Substitutions in a minibinder designed against a haloacid dehalogenase

The target was a haloacid dehalogenase from Actinomycetes: MVAMVVAEPSAPRAARAPDRRPRIVLLDVFGTMLQVTVLRSRFVDVGRPEHECDLFFARALRSGIALTLAGPTRPFVLHAREALRSTTGHNLSEEALDHVLDGLHSLPPHADVELALVGLARARIPVYAFGYGSTDGVAAALDRAGLRTYLRGIVSTDDVGVFRPAARAYLSVCRQLHAEPERTAMLSVHSWDVHGALRTGLVGGLATRLEGGVPATIDPPHAHATRLDDLVERLIELPA

The starting design was a minibinder of 79 residues: MTNKELIKLLSKIAQRVFKAIDDDDADAMDFERKKFISLFEYMLKYGDFDDKEKKKMYKIFGKVLERVEKYEKERAARQ

The two are predicted to dock like this:
Amino acid sequence: MVAMVVAEPSAPRAARAPDRRPRIVLLDVFGTMLQVTVLRSRFVDVGRPEHECDLFFARALRSGIALTLAGPTRPFVLHAREALRSTTGHNLSEEALDHVLDGLHSLPPHADVELALVGLARARIPVYAFGYGSTDGVAAALDRAGLRTYLRGIVSTDDVGVFRPAARAYLSVCRQLHAEPERTAMLSVHSWDVHGALRTGLVGGLATRLEGGVPATIDPPHAHATRLDDLVERLIELPA
Amino acid sequence: MTNKELIKLLSKIAQRVFKAIDDDDADAMDFERKKFISLFEYMLKYGDFDDKEKKKMYKIFGKVLERVEKYEKERAARQ
């Protein structure tokens, strides 16, 4: 007799976090803090059209998420390299792939990020960057962008061992930080990331800059706004 | 962040605007100017600055406006 295991694909649903000001913020890096679209010029450098940049990045994340589901998980850099190879039609030399991927280390910040971090610092809410790849790689990229000094710390997919939006990703970070999930916020431009955090019992904040709105397919965030700094102010306004 | 730290940050971003102007980098100037204005508006809305601090804030603001206006006029004249 086959057991009904239909609930297994969805991690056990945690109770929705109450509408309360978070005590800790986790902040997504690529797309939220750093301008991934600047990488487009590196595609042009190697003879590829700019639009492949956005497709490449979506495919890299999809690959990491899919293998987190299917097993086994791989380091982000491998997912990114293979996504780049396939997106560019297997037509680039290893040197050309290196050139494009090296660009991930020098992305500039979005204009609304520094003010968002100022708001959190004034509210005395510590911020951890939650990035892709190695902790050292994320730290170096944020140092170059001038944002490292605002952060209490950095965590990354390679440290956690699985990709967001898997519940284990958020819970592993909460355990590492000795943080209650219901008082920890995940802030992201990616609706699927915010949804994963919400389903895990975290506070969710969506900056709609990338996607243009709150999709009907996700649980409603505790706060959303077009700009990251406005989103932060809405979160700070929640009851303590 | 303290009020003193916010005023220091405002000055630092103003210097980034000035550097972009000195480099004749209009895109960088626009980027840093947007950040400067957003921070200044935030400080006015949420800050509890005393009179001395406010005078300093407005002095920095005035310098940025003057330099940006001059630069934009010079750039437009080159069109």

All structures were computed models, and the outcomes drawn from them were predictions rather than measurements.

The site combined a target loop (P109 to A111) with helices carrying both charged and nonpolar side chains. On binder helix 2, F31 lay against that loop, K35 touched A111 and formed a salt bridge with E114, Y42 rested on L115 and R122, and Y46 met E233. On helix 1, L6 contacted target R122 and R16 paired with E114. Binder M1 lay against target V118 and A121 and made a backbone hydrogen bond to R122. Each round altered the template, meaning the best design up to that point.

Round 1 made the substitution E66K on helix 3, where the glutamate had no stable contact with the target. The result was a predicted loss. The lysine found no partner either, and binder K35 lost its packing against target E114. The contacts did not explain how the charge reversal acted from a distance.

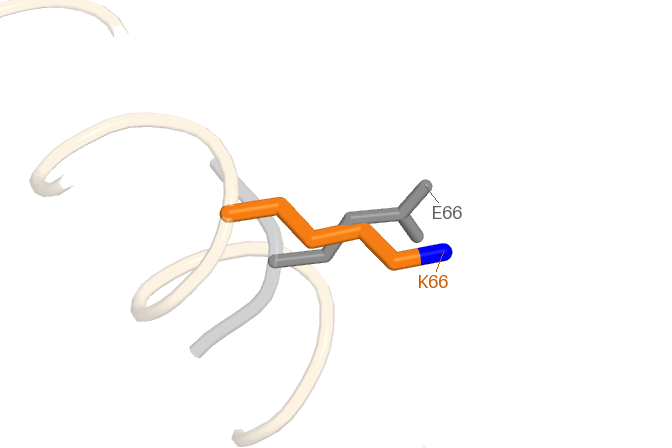
E66K, with the old side chain gray and the new one orange; target residues, blue in the close-ups, are too distant to appear here. These views use one predicted model apiece and draw its polar contacts as dashes; only those that persist from model to model count as bonds in the text.

Round 2 introduced Y46H on helix 2, replacing the tyrosine that lay against target E233. The modelled interface improved, and the variant became the template. H46 formed a hydrogen bond with E233, and neighboring binder K45 gained a salt bridge to the same glutamate. The smaller polar ring probably suited the carboxylate better and left room for the lysine.

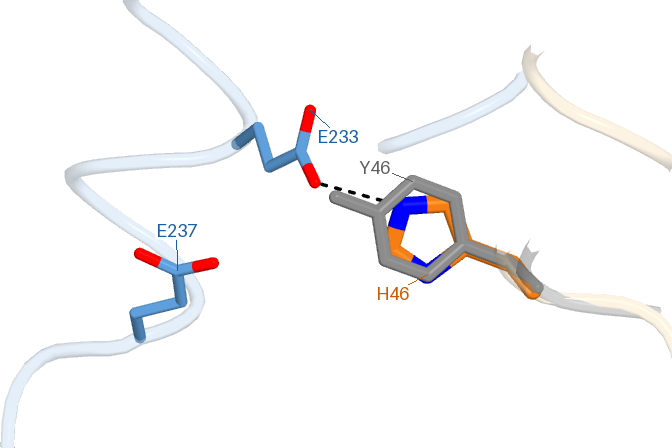
Y46H beside target E233 and E237.

Round 3 combined M1R at the N-terminus with L39Q on helix 2. M1 had contacted target V118 and, through a backbone hydrogen bond, R122, while L39 only grazed L115. The pair was predicted to diminish binding greatly, and the binder could no longer be placed reliably. Both substitutions put polar groups near nonpolar target residues, a plausible cause, but their effects could not be separated.

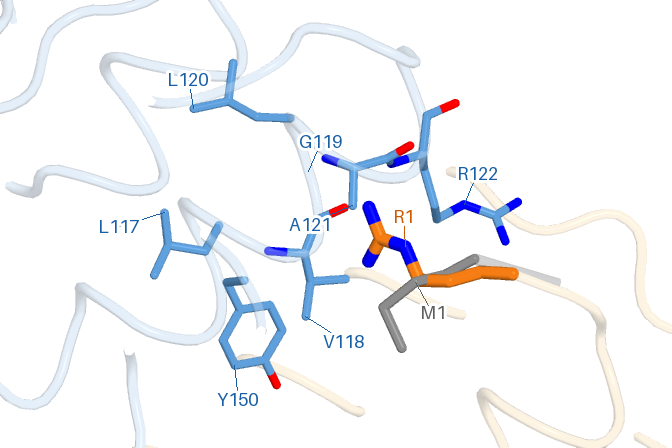
M1R laid onto the earlier design's pose, near target V118, A121, R122 and Y150.

Round 4 made N3W and L6V on helix 1, along with the reversion H46Y. N3 had brushed target R122, L6 had rested against it, and H46 had hydrogen-bonded to E233. A large predicted loss followed, with no dependable binding geometry. The reversion undid an earlier gain, and a bulky tryptophan and a shorter valine may also have fitted poorly around R122.

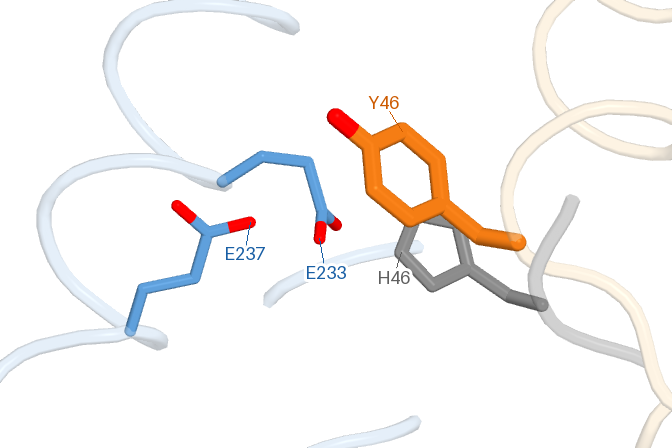
H46Y with target E233 and E237.

Round 5 brought together N3D, F31Y and R33K. N3 had made slight contact with target R122, F31 had lain on H110 and A111, and R33 on helix 2 had no lasting partner. This variant was predicted to bind more tightly, and all three substitutions were carried forward. D3 formed a salt bridge with R122, while Y31 covered P109 to A111 and hydrogen-bonded to the P109 backbone. Binder M1 also reached target Y150, and K33 remained unengaged. The charge pairing and the added hydroxyl were both likely contributors, though neither was tested alone.

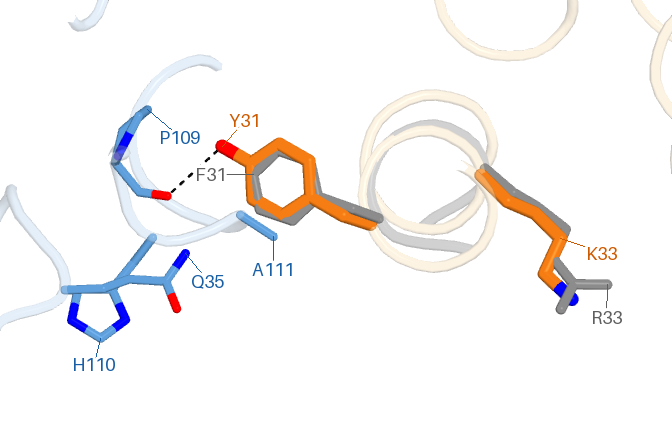
F31Y and R33K, with target Q35, P109, H110 and A111.

Round 6 paired S38R with Y42F on helix 2. In the template, S38 hydrogen-bonded to target R227, and Y42 lay against L115 and R122 while hydrogen-bonding to the latter. The modelled interface deteriorated. R38 formed salt bridges with target D229 and D230 but pressed against the similarly charged R227. F42 extended its packing to V118 and G119 but lacked the hydrogen bond, and binder M1 left target Y150. Either charge repulsion or the missing hydroxyl could have been responsible.

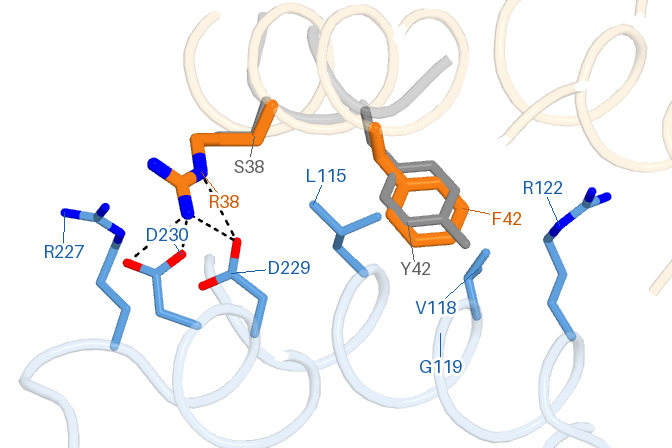
Y42F and S38R among target L115, V118, G119, R122, R227, D229 and D230.

Round 7 tested L10F, Y31H and Y42F. L10 on helix 1 had no persistent target contact, whereas Y31 held the P109 loop and Y42 engaged L115 and R122. The variant was predicted to bind more weakly. F10 stayed unengaged, H31 retained only A111, and F42 again lacked the bond to R122. Binder M1 exchanged its Y150 contact for packing on R122 and a backbone hydrogen bond with A121. Reduced loop coverage and the lost tyrosine hydrogen bonds probably outweighed these additions.

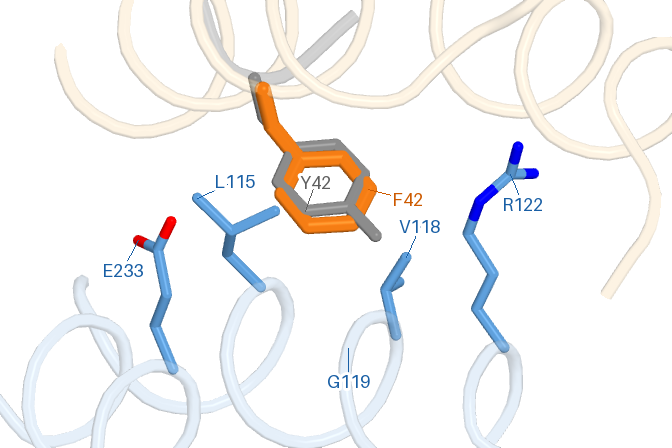
Y42F near target L115, G119 and R122.

Round 8 made Y42F alone, removing only the hydroxyl from the ring that lay on target L115 and hydrogen-bonded to R122. This was predicted to diminish binding. F42 contacted L115, V118, G119 and R122, but the hydrogen bond disappeared, as did the contact between binder M1 and target Y150. Broader nonpolar packing apparently could not replace the polar link to the arginine.

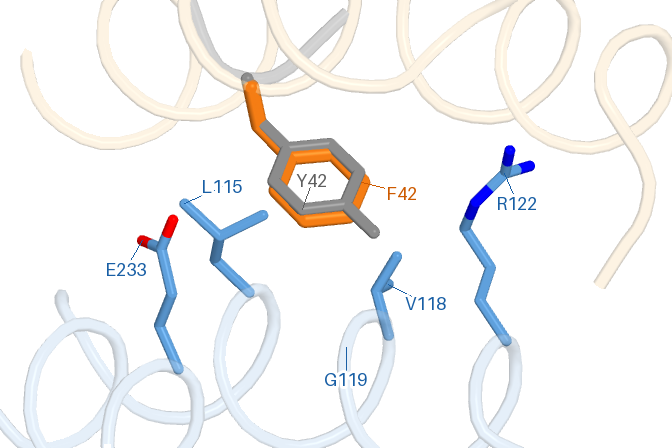
Y42F with target L115, V118, G119, R122 and E233.

Round 9 combined L6F and I13T on helix 1 with Y42F. L6 and Y42 had both engaged target R122, Y42 also touched L115, and I13 grazed E114. The predicted loss was large, and no reliable complex emerged. Because Y42F alone had cost less, the helix 1 changes probably added to the damage, perhaps by crowding R122 or loosening the binder's own packing.

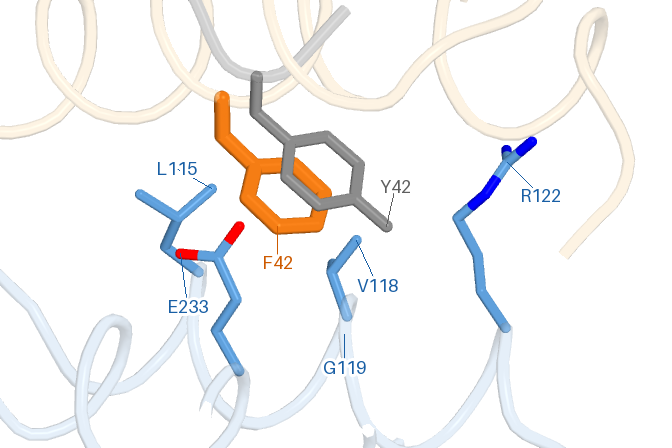
Y42F and the target surface around L115 and R122.

Round 10 introduced L6F, L9Y and K35A. L6 had rested on target R122 and L9, also on helix 1, on E114, while K35 touched A111 and paired with E114. The modelled interface deteriorated severely, leaving the binder's position uncertain. The aromatic rings may have been too large for the leucine sites, and alanine could not preserve the salt bridge.

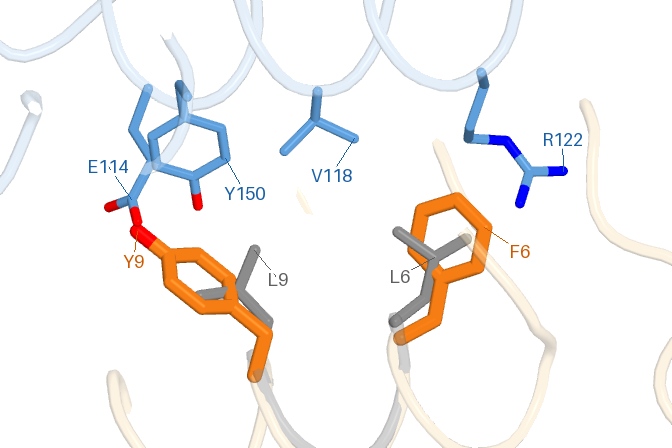
L9Y and L6F laid onto the earlier design's pose, with target E114, V118, R122 and Y150.

Round 11 made L9V, L39D and, in the loop after helix 2, G47A. L9 had contacted target E114, while L39 and G47 only skimmed L115 and R122, respectively. Binding was predicted to be far weaker, and there was no trustworthy placement to inspect. As in round 3, a polar residue at position 39 accompanied a large loss, hinting that this leucine supported the fold or the interface, although it was never changed alone.

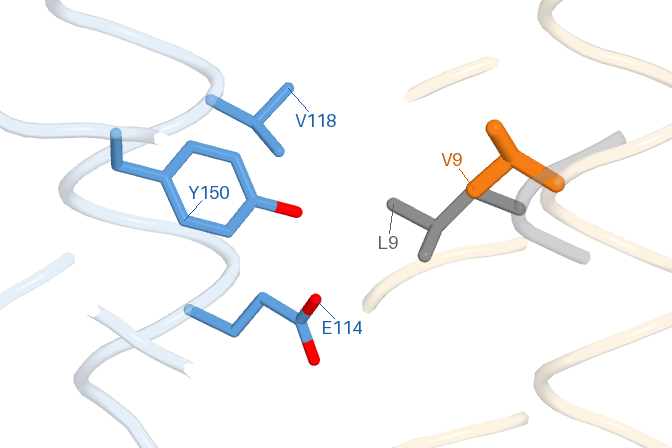
L9V superimposed on the earlier design's pose, near target E114, V118 and Y150.

Round 12 tested K34I on helix 2, where the lysine had no regular target partner. Predicted binding was essentially unchanged, and the template was retained. I34 made only glancing contact with target A111, presumably too little for a nonpolar side chain to help.

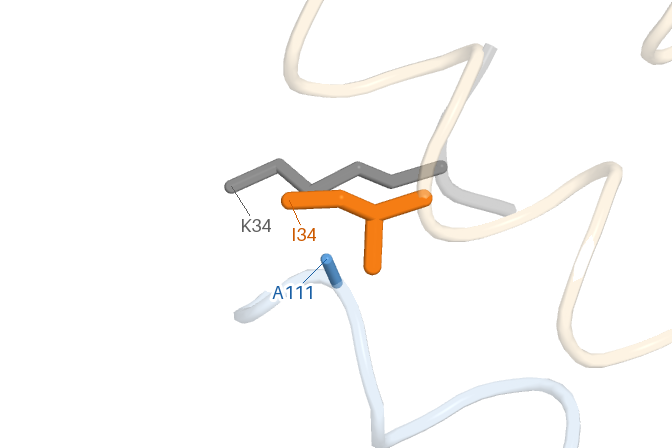
K34I beside target A111.

Round 13 combined K35V with Y42N, replacing the lysine that engaged target A111 and E114 and the tyrosine that engaged L115 and R122. The outcome was a large predicted loss, without a well-defined binding mode. Valine could not pair with the glutamate, and asparagine was probably too short to stand in for the aromatic ring.

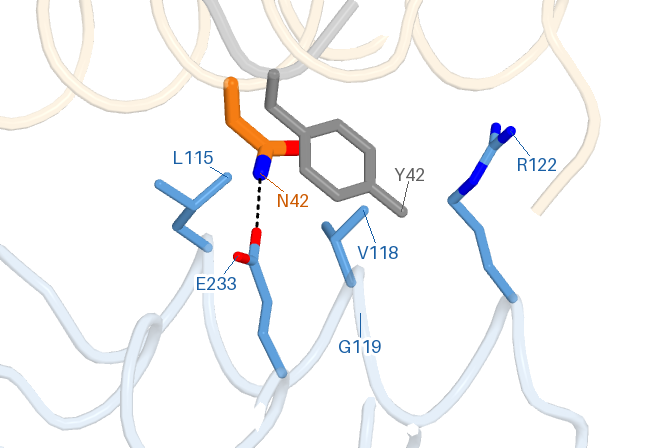
Y42N with target L115, V118, G119 and R122.

Round 14 paired L9K with Y31L. L9 had lain against target E114, and Y31 had covered the loop and hydrogen-bonded to P109. These changes were predicted to diminish binding sharply, and the binder had no convincing position. Leucine lacked both the ring and the hydroxyl used at the loop, and any attraction between K9 and E114 was apparently insufficient. Each substitution's share remained unknown.

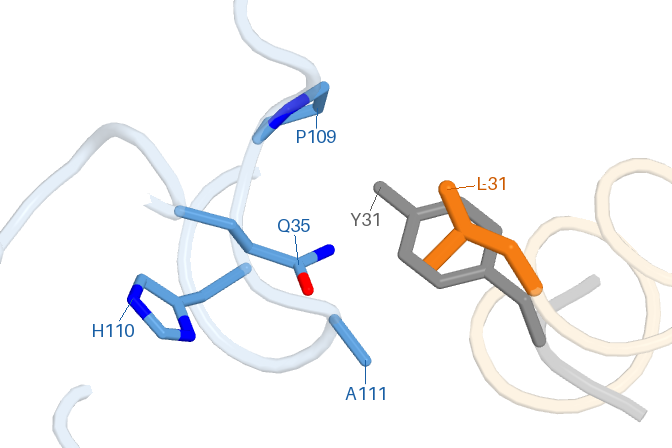
Y31L near target Q35, P109, H110 and A111.

Round 15 introduced I13N and K35G. I13 had lightly touched target E114, while K35 formed a salt bridge with it and contacted A111. The modelled interface deteriorated. N13 gained a hydrogen bond to E114 and binder Y42 reached V118, but G35 made no stable contact. Binder M1 and S38 also lost their links to target Y150 and R227. A neutral hydrogen bond seemed an incomplete replacement for the charge pair, and glycine may have loosened helix 2.

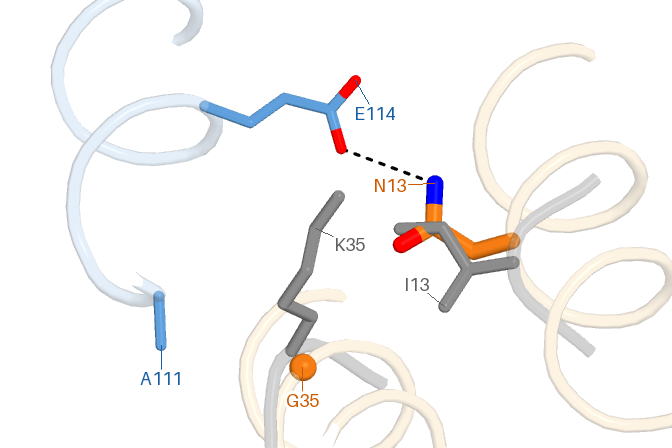
K35G and I13N with target A111 and E114.

Round 16 made K35V alone, at the lysine that touched target A111 and paired with E114. The variant was predicted to bind far more weakly. V35 kept the A111 contact but not the salt bridge. Binder M1 gained a backbone hydrogen bond with target A121, while the links to Y150 and R227 again disappeared. The charge pair therefore appeared to be the lysine's main contribution. The milder loss in round 15 may have reflected partial compensation by N13.

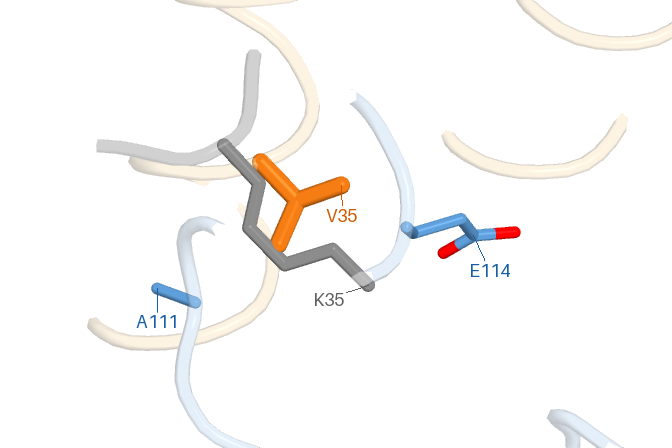
K35V beside target A111 and E114.

Round 17 tested S38R by itself, replacing the serine that hydrogen-bonded to target R227. The prediction showed neither a clear gain nor a clear loss, so the template kept serine. R38 again formed salt bridges with D229 and D230 while lying against R227. Repulsion and the lost hydrogen bond plausibly cancelled the new attractions, which also pointed to Y42F as the main liability in round 6.

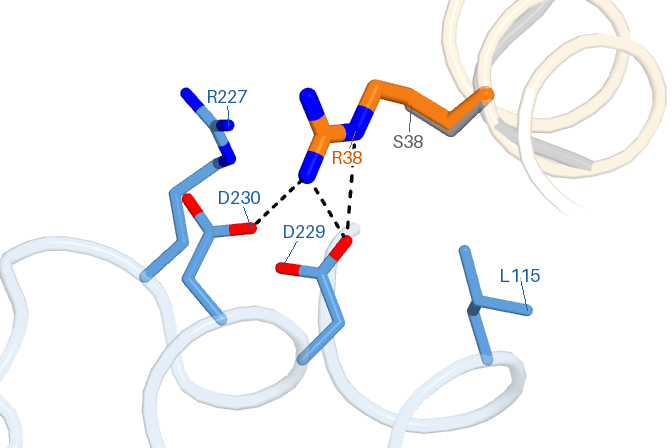
S38R among target L115, R227, D229 and D230.

Round 18 combined L9M with E69A. L9 had rested on target E114, and E69 on helix 3 had no sustained target contact. The pair was predicted to boost binding, and both substitutions were kept. M9 contacted V118 as well as E114, and binder K45 gained a salt bridge with target E237, although M1 lost Y150. Flexible, unbranched methionine may have fitted this surface better than leucine, but a contribution from E69A, which reduced the binder's negative charge, could not be excluded.

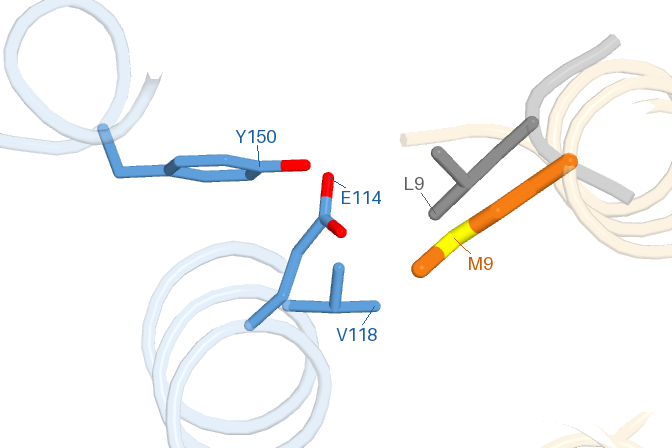
L9M with target E114, V118 and Y150.

The best design overall came from round 18 and carried N3D, L9M, F31Y, R33K, Y46H and E69A. It showed a large predicted gain over the start, and its interface was modelled with confidence.

Its sequence was: MTDKELIKMLSKIAQRVFKAIDDDDADAMDYEKKKFISLFEYMLKHGDFDDKEKKKMYKIFGKVLERVAKYEKERAARQ

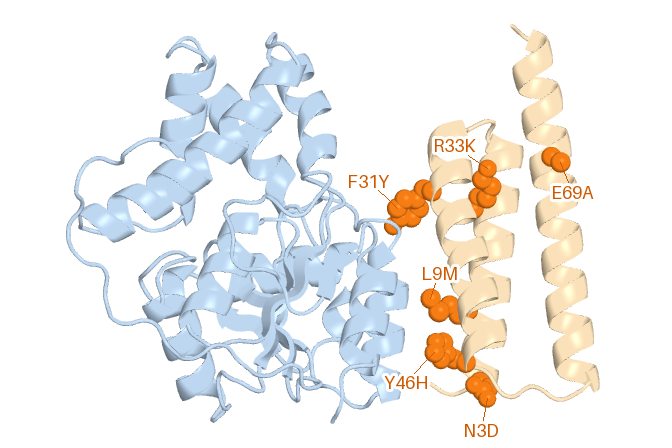
The whole final complex, with the target pale blue, the binder pale orange and the side chains that differ from the start shown as orange spheres.

Against this target, the predictions favored side chains that combined packing with a matched polar interaction. On binder helix 2, that meant tyrosine at 31 for the target's P109 loop, lysine at 35 for E114, tyrosine at 42 for L115 and R122, lysine at 45 for E233 and E237, and histidine at 46 for E233. Single substitutions supported the choices at 35, 42 and 46 most directly. Nearer the binder's N-terminus, combined substitutions favored methionines at 1 and 9 against target V118, with aspartate at 3 and leucine at 6 beside R122.

The predictions disfavored removing the charge at binder position 35 or the hydroxyl at 42, even when packing survived. With less certainty, they also argued against smaller side chains at 31, polar ones at 39, arginine at 1, valine or phenylalanine at 6, and tyrosine, valine or lysine at 9. Neither a glancing nonpolar contact at 34 nor salt bridges from 38 that placed a positive charge beside target R227 offered a predicted advantage.